Nanobody variants against a Bacillus Bro-N domain-containing protein

Target, a Bro-N domain-containing protein from Bacillus (possibly one domain of it): MNAENLEVFKVGEFFYESECGKVRSIRAVEVVDGSVLFLAHDIAKHVLGVSNPFSLTRSVDDRSKVELVLTFTEGQNPQRYILVDLEGLRCMVYRARSSEVNRLDFINWIKQKSVN

Starting nanobody (VHH): EVQLVESGGGVVQPGGSLRLSCAASGFTISDYFMSWVRQAPGKGPEWVSSISGIGALPLYADSVKGRFTISRDNSKNTLYLQMNSLRPEDTALYYCARDKEPGGVRWYGDYFDHSSQGTLVTVSS

Predicted starting complex, target first:
Amino acid sequence: MNAENLEVFKVGEFFYESECGKVRSIRAVEVVDGSVLFLAHDIAKHVLGVSNPFSLTRSVDDRSKVELVLTFTEGQNPQRYILVDLEGLRCMVYRARSSEVNRLDFINWIKQKSVN
Amino acid sequence: EVQLVESGGGVVQPGGSLRLSCAASGFTISDYFMSWVRQAPGKGPEWVSSISGIGALPLYADSVKGRFTISRDNSKNTLYLQMNSLRPEDTALYYCARDKEPGGVRWYGDYFDHSSQGTLVTVSS
């Protein structure tokens, strides 16, 4: 994915409730073409419970990840984030040695919420 | 028919408290992100607080964090905003709003499909 060709339309959060009732947030952006990209950090930390998120994002295909400079909170300085599309997300979830949620349930849920 | 009717506004001195209510009909409030938004005189709308449909997760703007508490009562289908330690800059028209998409997702910058008309809160000495 090439950051120069991406125009972010809106920013937001996805809130997944796992079977234990804990709510896990994943920050995301919608690109002007309607596609959704997810913060890799939030998937690694909040969904998978992985201490080193870069080990998972390094293995994601370059076509399924991008680095963007974004602001999620008004008044905050822009920051650099690694984002992944659904395929990159699937790669992270299934390559992780551990997960704090049911992998298939999470993948099915986030696919349903991010696609029309 | 979706309706949102707010109440509880008024005049209060700095440091005082008010509790706003927003009664919903035509939908179940626990299915949606519900928000409080305010508009000060001569300014655009400012998001204040939201509560998620899932797990009742509260979210707050930095300007009100620690002073305001959002809550809901599902048995009365009613949203609340408890405002404490009020300041003159909190003076605004306050209204409640429903997010366009039910459940699990919140896009910032407002995609509300329904809102109440608003109740005026004036904080002055």

The site lay mostly on the target's β-strands, including K10 to F15, E17, V23 and R27 to E30, along with loop residues E19 and F72 and helical residues W109 and K113. Numbering runs sequentially along each chain and follows no antibody scheme. All structures were computer models, and the effects on binding were predicted from them rather than measured.

Trial 1 made the change L59S in the starting nanobody and was predicted to be neutral. Neither version could be placed reliably on the target, so there were no contacts to compare. The starting design was kept.

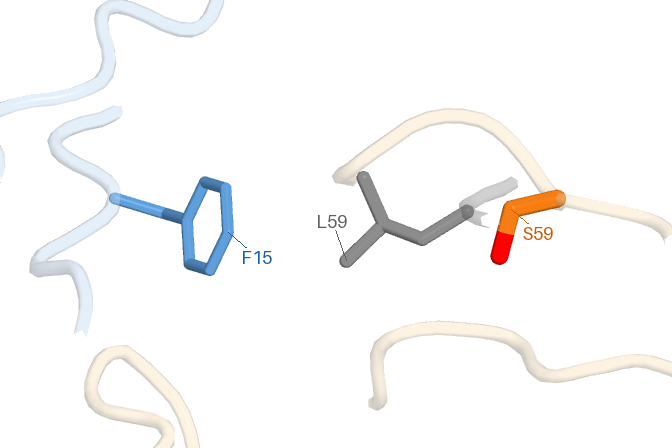
Binder change L59S near target F15, with the old side chain in gray, the new one in orange and the target in blue. These views use one predicted model apiece and draw its polar contacts as dashes; the discussion ignores those that don't recur across predictions.

Trial 2, I29F+Y111S, was predicted to bind more tightly and became the best design so far. The nanobody now took up a defined position, although neither F29 nor S111 kept a consistent contact with the target. An indirect effect on the binder's loops is possible, but the contacts did not explain the gain or show which change mattered.

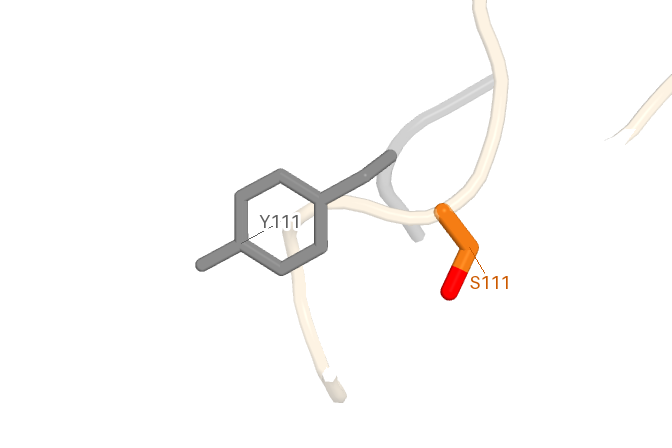
Binder change Y111S, with the old binder laid onto the new pose and no target residue close enough to draw.

With A56G in trial 3, predicted affinity increased. Binder A56 had only grazed target V23, whereas G56 hydrogen-bonded through its backbone to target E17. Binder S52 and the backbones of G53 and I54 also gained hydrogen bonds to E17. Glycine allows backbone angles that alanine disfavors, which may have let the loop curl around the carboxylate. G56 was carried forward.

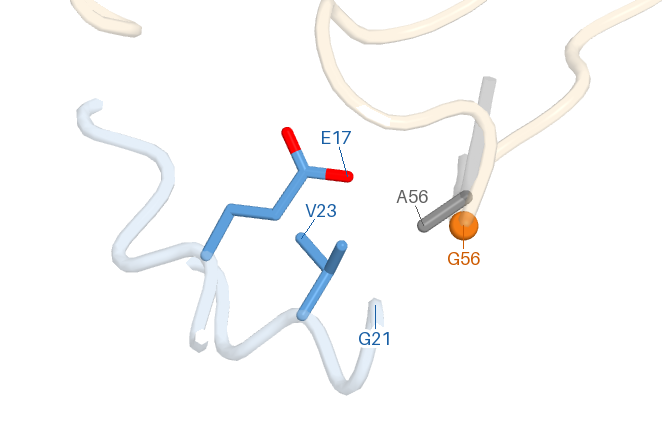
Binder change A56G with target E17, G21 and V23.

Trial 4, I54R+V105F+W107F, was predicted to destabilize the complex greatly and was dropped. Binder I54 had rested against target E17 and E19, and V105 against target F14 and K113. Binder W107 had covered a broad target patch of K10, V11, G12, F14, V29, E30 and V36. The variant had no dependable placement. Phenylalanine may have been too small at 107 or too bulky at 105, but the changes were not separated.

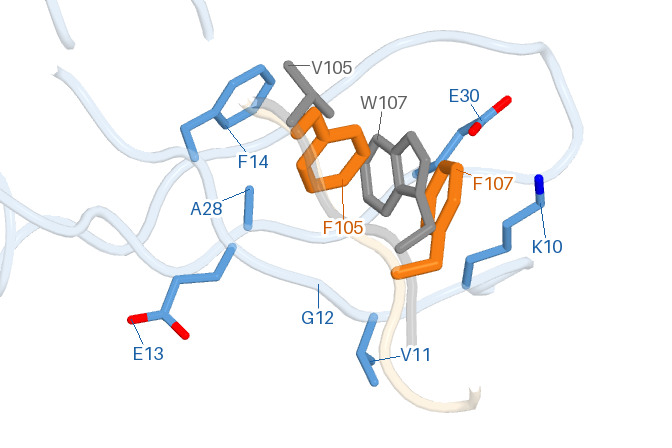
Binder changes W107F and V105F with target K10, V11, G12, E13, F14, A28 and E30.

In trial 5, S52N+G53R+R106H sharply decreased predicted affinity and was not kept. Binder S52 and G53 had hydrogen-bonded to target E17, while R106 had paired backbones with target E13 and lain against F15. Disturbing both binding loops at once may be why no clear binding mode remained.

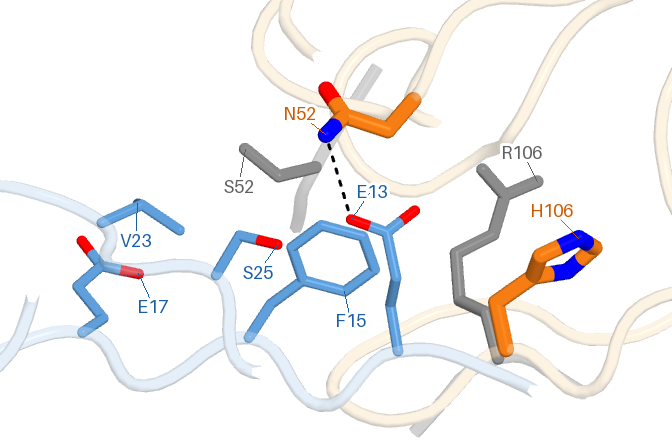
Binder changes R106H and S52N with target E13, F15, E17, V23 and S25.

V105G+Y108N, in trial 6, was predicted to bind much more weakly and was set aside. Binder Y108 had paired backbones with target V11, hydrogen-bonded to E13 and lain across V11, G12, E13 and F72. The variant's position was uncertain. Both replacements were smaller, so they probably gave up surface buried by the tyrosine ring and by V105.

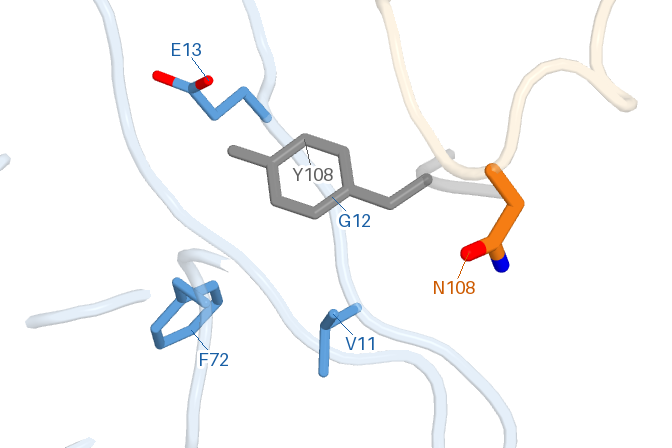
Binder change Y108N, with the variant laid onto the earlier design's pose, beside target V11, G12, E13 and F72.

Trial 7, G53L, was predicted to boost binding greatly and gave the new best design so far. Binder L53 made the same backbone hydrogen bond to target E17 as G53, and its side chain added no contact, so the contacts did not account for the gain. One possibility is that leucine restricted a flexible loop to a useful shape.

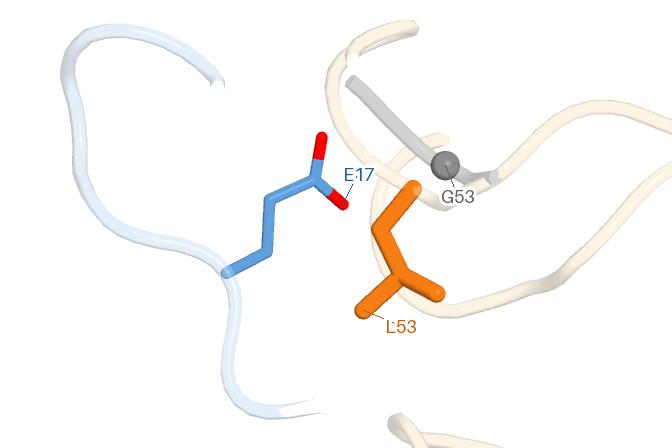
Binder change G53L with target E17.

Trial 8 combined I54Y+R106H, which was predicted to be strongly deleterious. Binder Y54 kept the contacts with target E17 and E19 and also reached S18. Binder H106 retained the backbone pairing with target E13 but no longer lay against F15. That loss may have outweighed the added contact, though the tyrosine could also have been unfavorable. Neither change was kept.

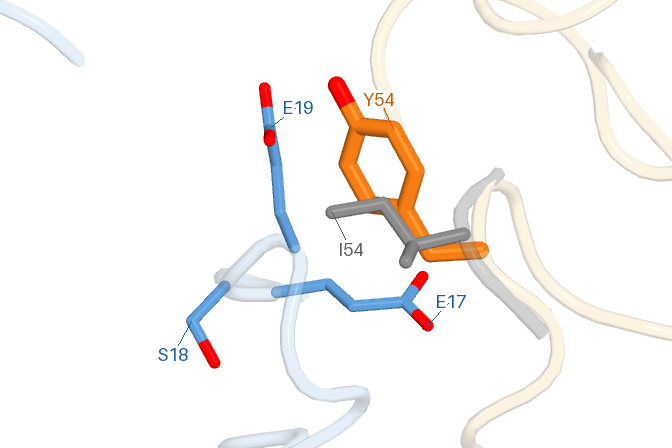
Binder change I54Y with target E17, S18 and E19.

Predicted affinity fell steeply with R106T+Y108H in trial 9. Both backbone pairings survived, but binder T106 lost target F15. Binder H108 still touched target V11 and F72 and gained a hydrogen bond to the F72 backbone, while losing G12 and E13. Binder I54 picked up target G21. The new contacts apparently did not make up for those of the larger side chains, and the pair was discarded.

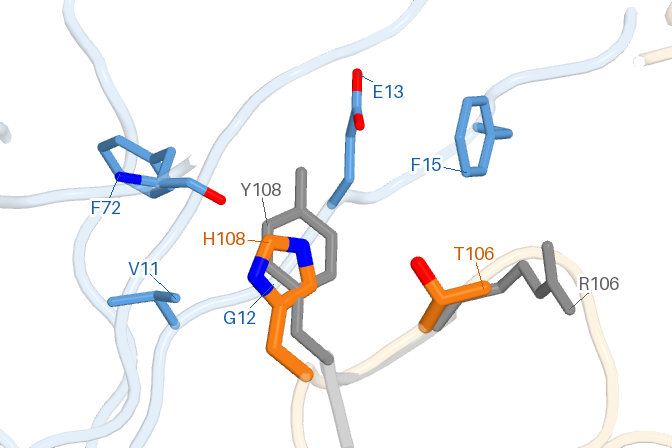
Binder changes Y108H and R106T with target V11, G12, E13, F15 and F72.

Trial 10, G104D, was predicted to diminish binding severely and was rejected. Binder G104 had formed a backbone-to-backbone hydrogen bond with target F15, and with aspartate the complex could not be modelled with confidence. So close an approach between main chains may leave little room for a side chain, especially a charged one.

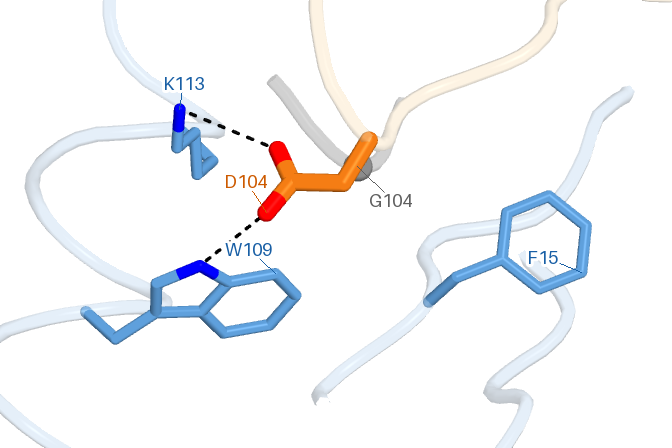
Binder change G104D with target F15, W109 and K113.

In trial 11, R106T alone was predicted to bind far more weakly. As in trial 9, the backbone bond to target E13 held, the contact with F15 disappeared, and binder I54 met target G21. This suggests that backbone pairing was not enough at 106. Arginine's long side chain can lie along an aromatic ring that threonine probably could not reach. R106 stayed.

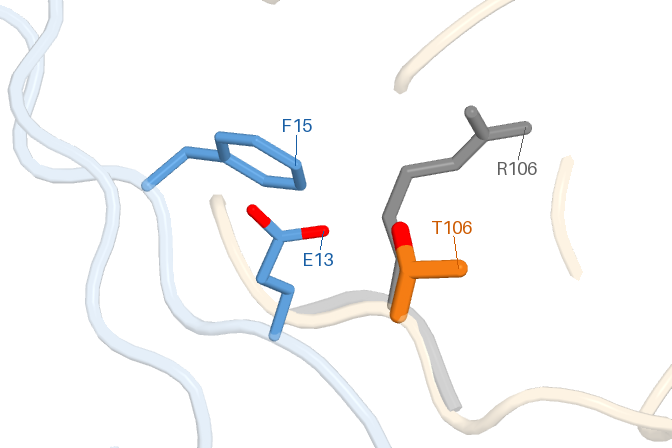
Binder change R106T with target E13 and F15.

Trial 12, S52N+V105H, was predicted to destabilize the complex markedly and was not adopted. No reliable pose remained. Asparagine may have fitted poorly where the small binder S52 had bonded to target E17, or polar histidine where V105 had met target F14 and K113. Either change could have been responsible.

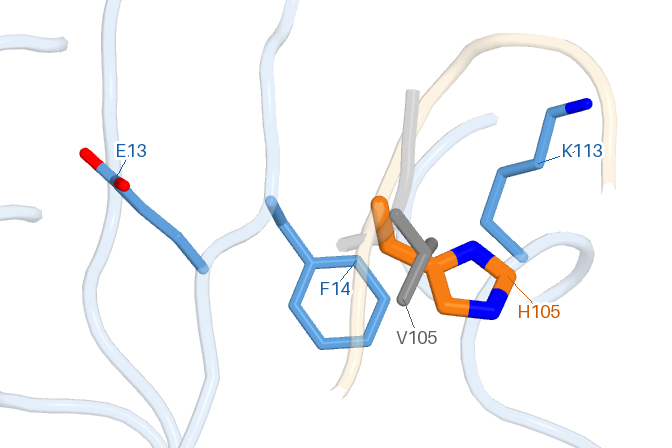
Binder change V105H with target E13, F14 and K113.

Trial 13, I54K+E101Y+S111Y, was predicted to be beneficial, and all three changes were carried forward. Binder K54 preserved the isoleucine's contacts and added a salt bridge to target E19. Binder Y101 hydrogen-bonded to target K10, where E101 had made no lasting contact. Position 111 returned to tyrosine and still had no regular partner. The new polar contacts plausibly helped, though no change was tested alone.

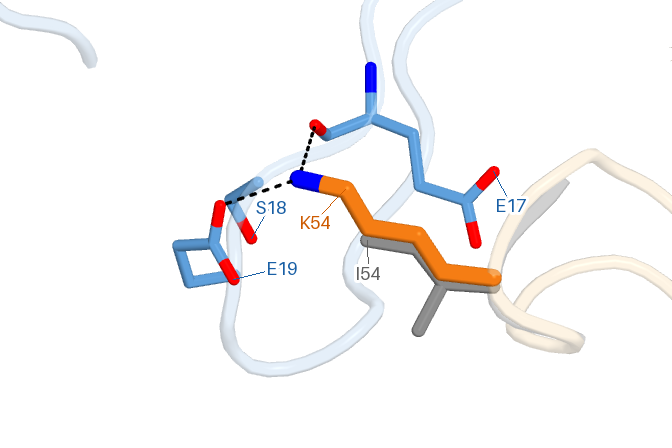
Binder change I54K with target E17, S18 and E19.

With K54R+L57F+R106K in trial 14, predicted affinity decreased greatly. Binder R54 lacked the salt bridge to target E19, and the backbones of G55 and G56 lost their bonds to target E17. Binder F57 touched target F15 and V23 as L57 had, and K106 kept the arginine's partners. Despite the conserved charges, the loop around E17 seems to have been disturbed. The best design so far was unchanged.

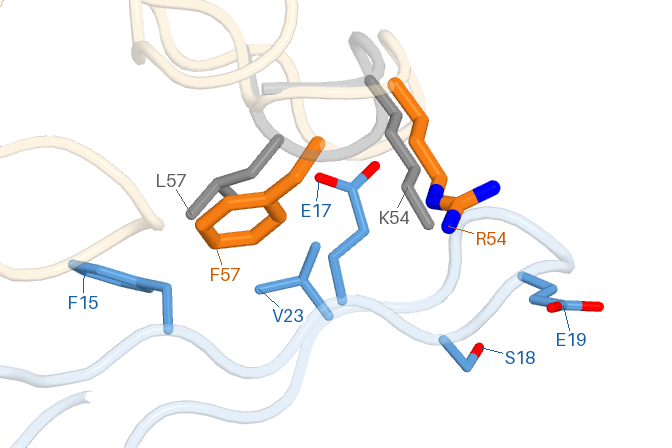
Binder changes K54R and L57F with target F15, E17, S18, E19 and V23.

Trial 15, R106H+W107M+Y108H, was predicted to diminish binding greatly and was dropped. The original binder residues had run along the target strand from K10 to F15, with W107 also reaching A28 to E30 and V36. The variant found no convincing position, perhaps because its smaller side chains covered too little of that surface.

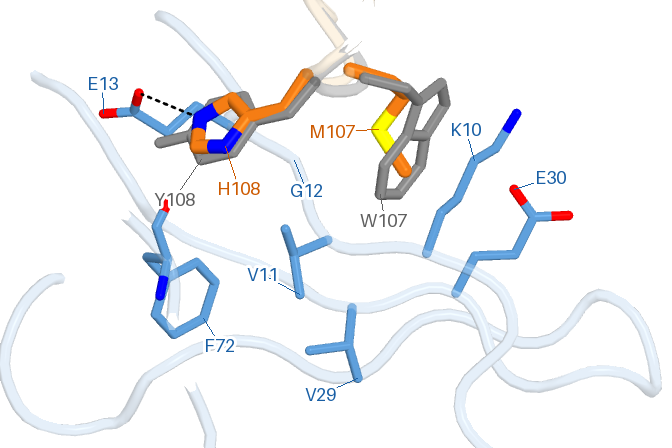
Binder changes W107M and Y108H with target K10, V11, G12, E13, V29, E30 and F72.

F33L, in trial 16, was predicted to bind much more weakly and was not kept. Binder L33 still touched target F15, but binder R106 no longer did. The F33 ring may therefore have helped hold the arginine and F15 together.

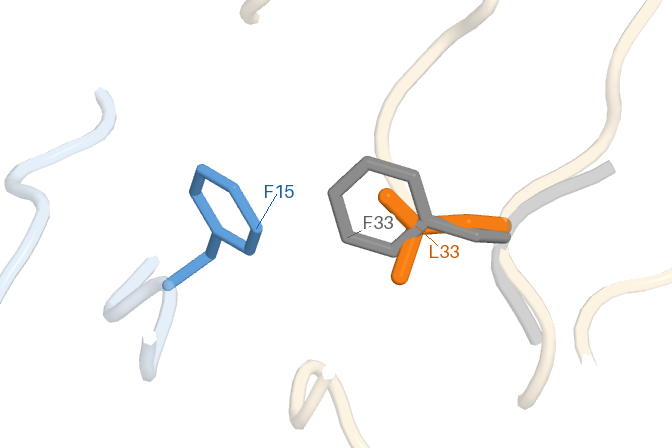
Binder change F33L with target F15.

The best design overall came from trial 13. It differed from the start by I29F+G53L+I54K+A56G+E101Y and was predicted to bind far more tightly.

Final nanobody: EVQLVESGGGVVQPGGSLRLSCAASGFTFSDYFMSWVRQAPGKGPEWVSSISLKGGLPLYADSVKGRFTISRDNSKNTLYLQMNSLRPEDTALYYCARDKYPGGVRWYGDYFDHSSQGTLVTVSS

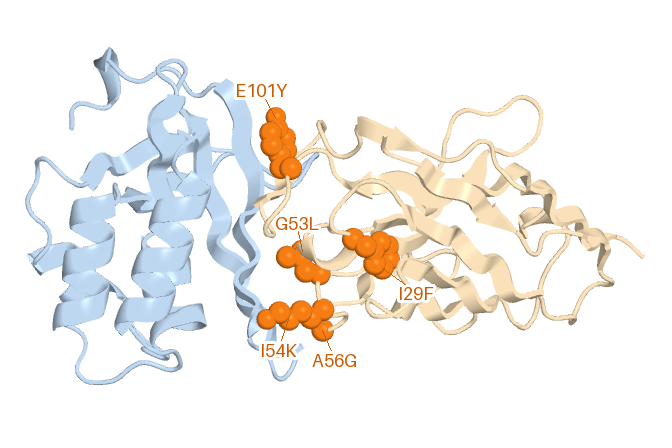
The final complex, with the target in pale blue, the binder in pale orange and side chains that differ from the start as orange spheres.

The predictions favored a binder whose backbone at 104, 106 and 108 paired with target F15, E13 and V11. That stretch did best with glycine at 104, a compact hydrophobic valine at 105, a long arginine at 106, and large aromatics at 107 and 108. Binder F33, L57 and R106 gathered around target F15, and Y101 offered a hydrogen bond to target K10.

They also favored a loop at binder 52 to 56 that held target E17 through serine and backbone hydrogen bonds, with leucine at 53, glycines at 55 and 56, and lysine at 54 facing target E19. They argued against aspartate at 104, leucine at 33 and a short side chain at 106. Replacing S52, V105, W107 or Y108 also looked unfavorable, though those changes were only tried in combinations.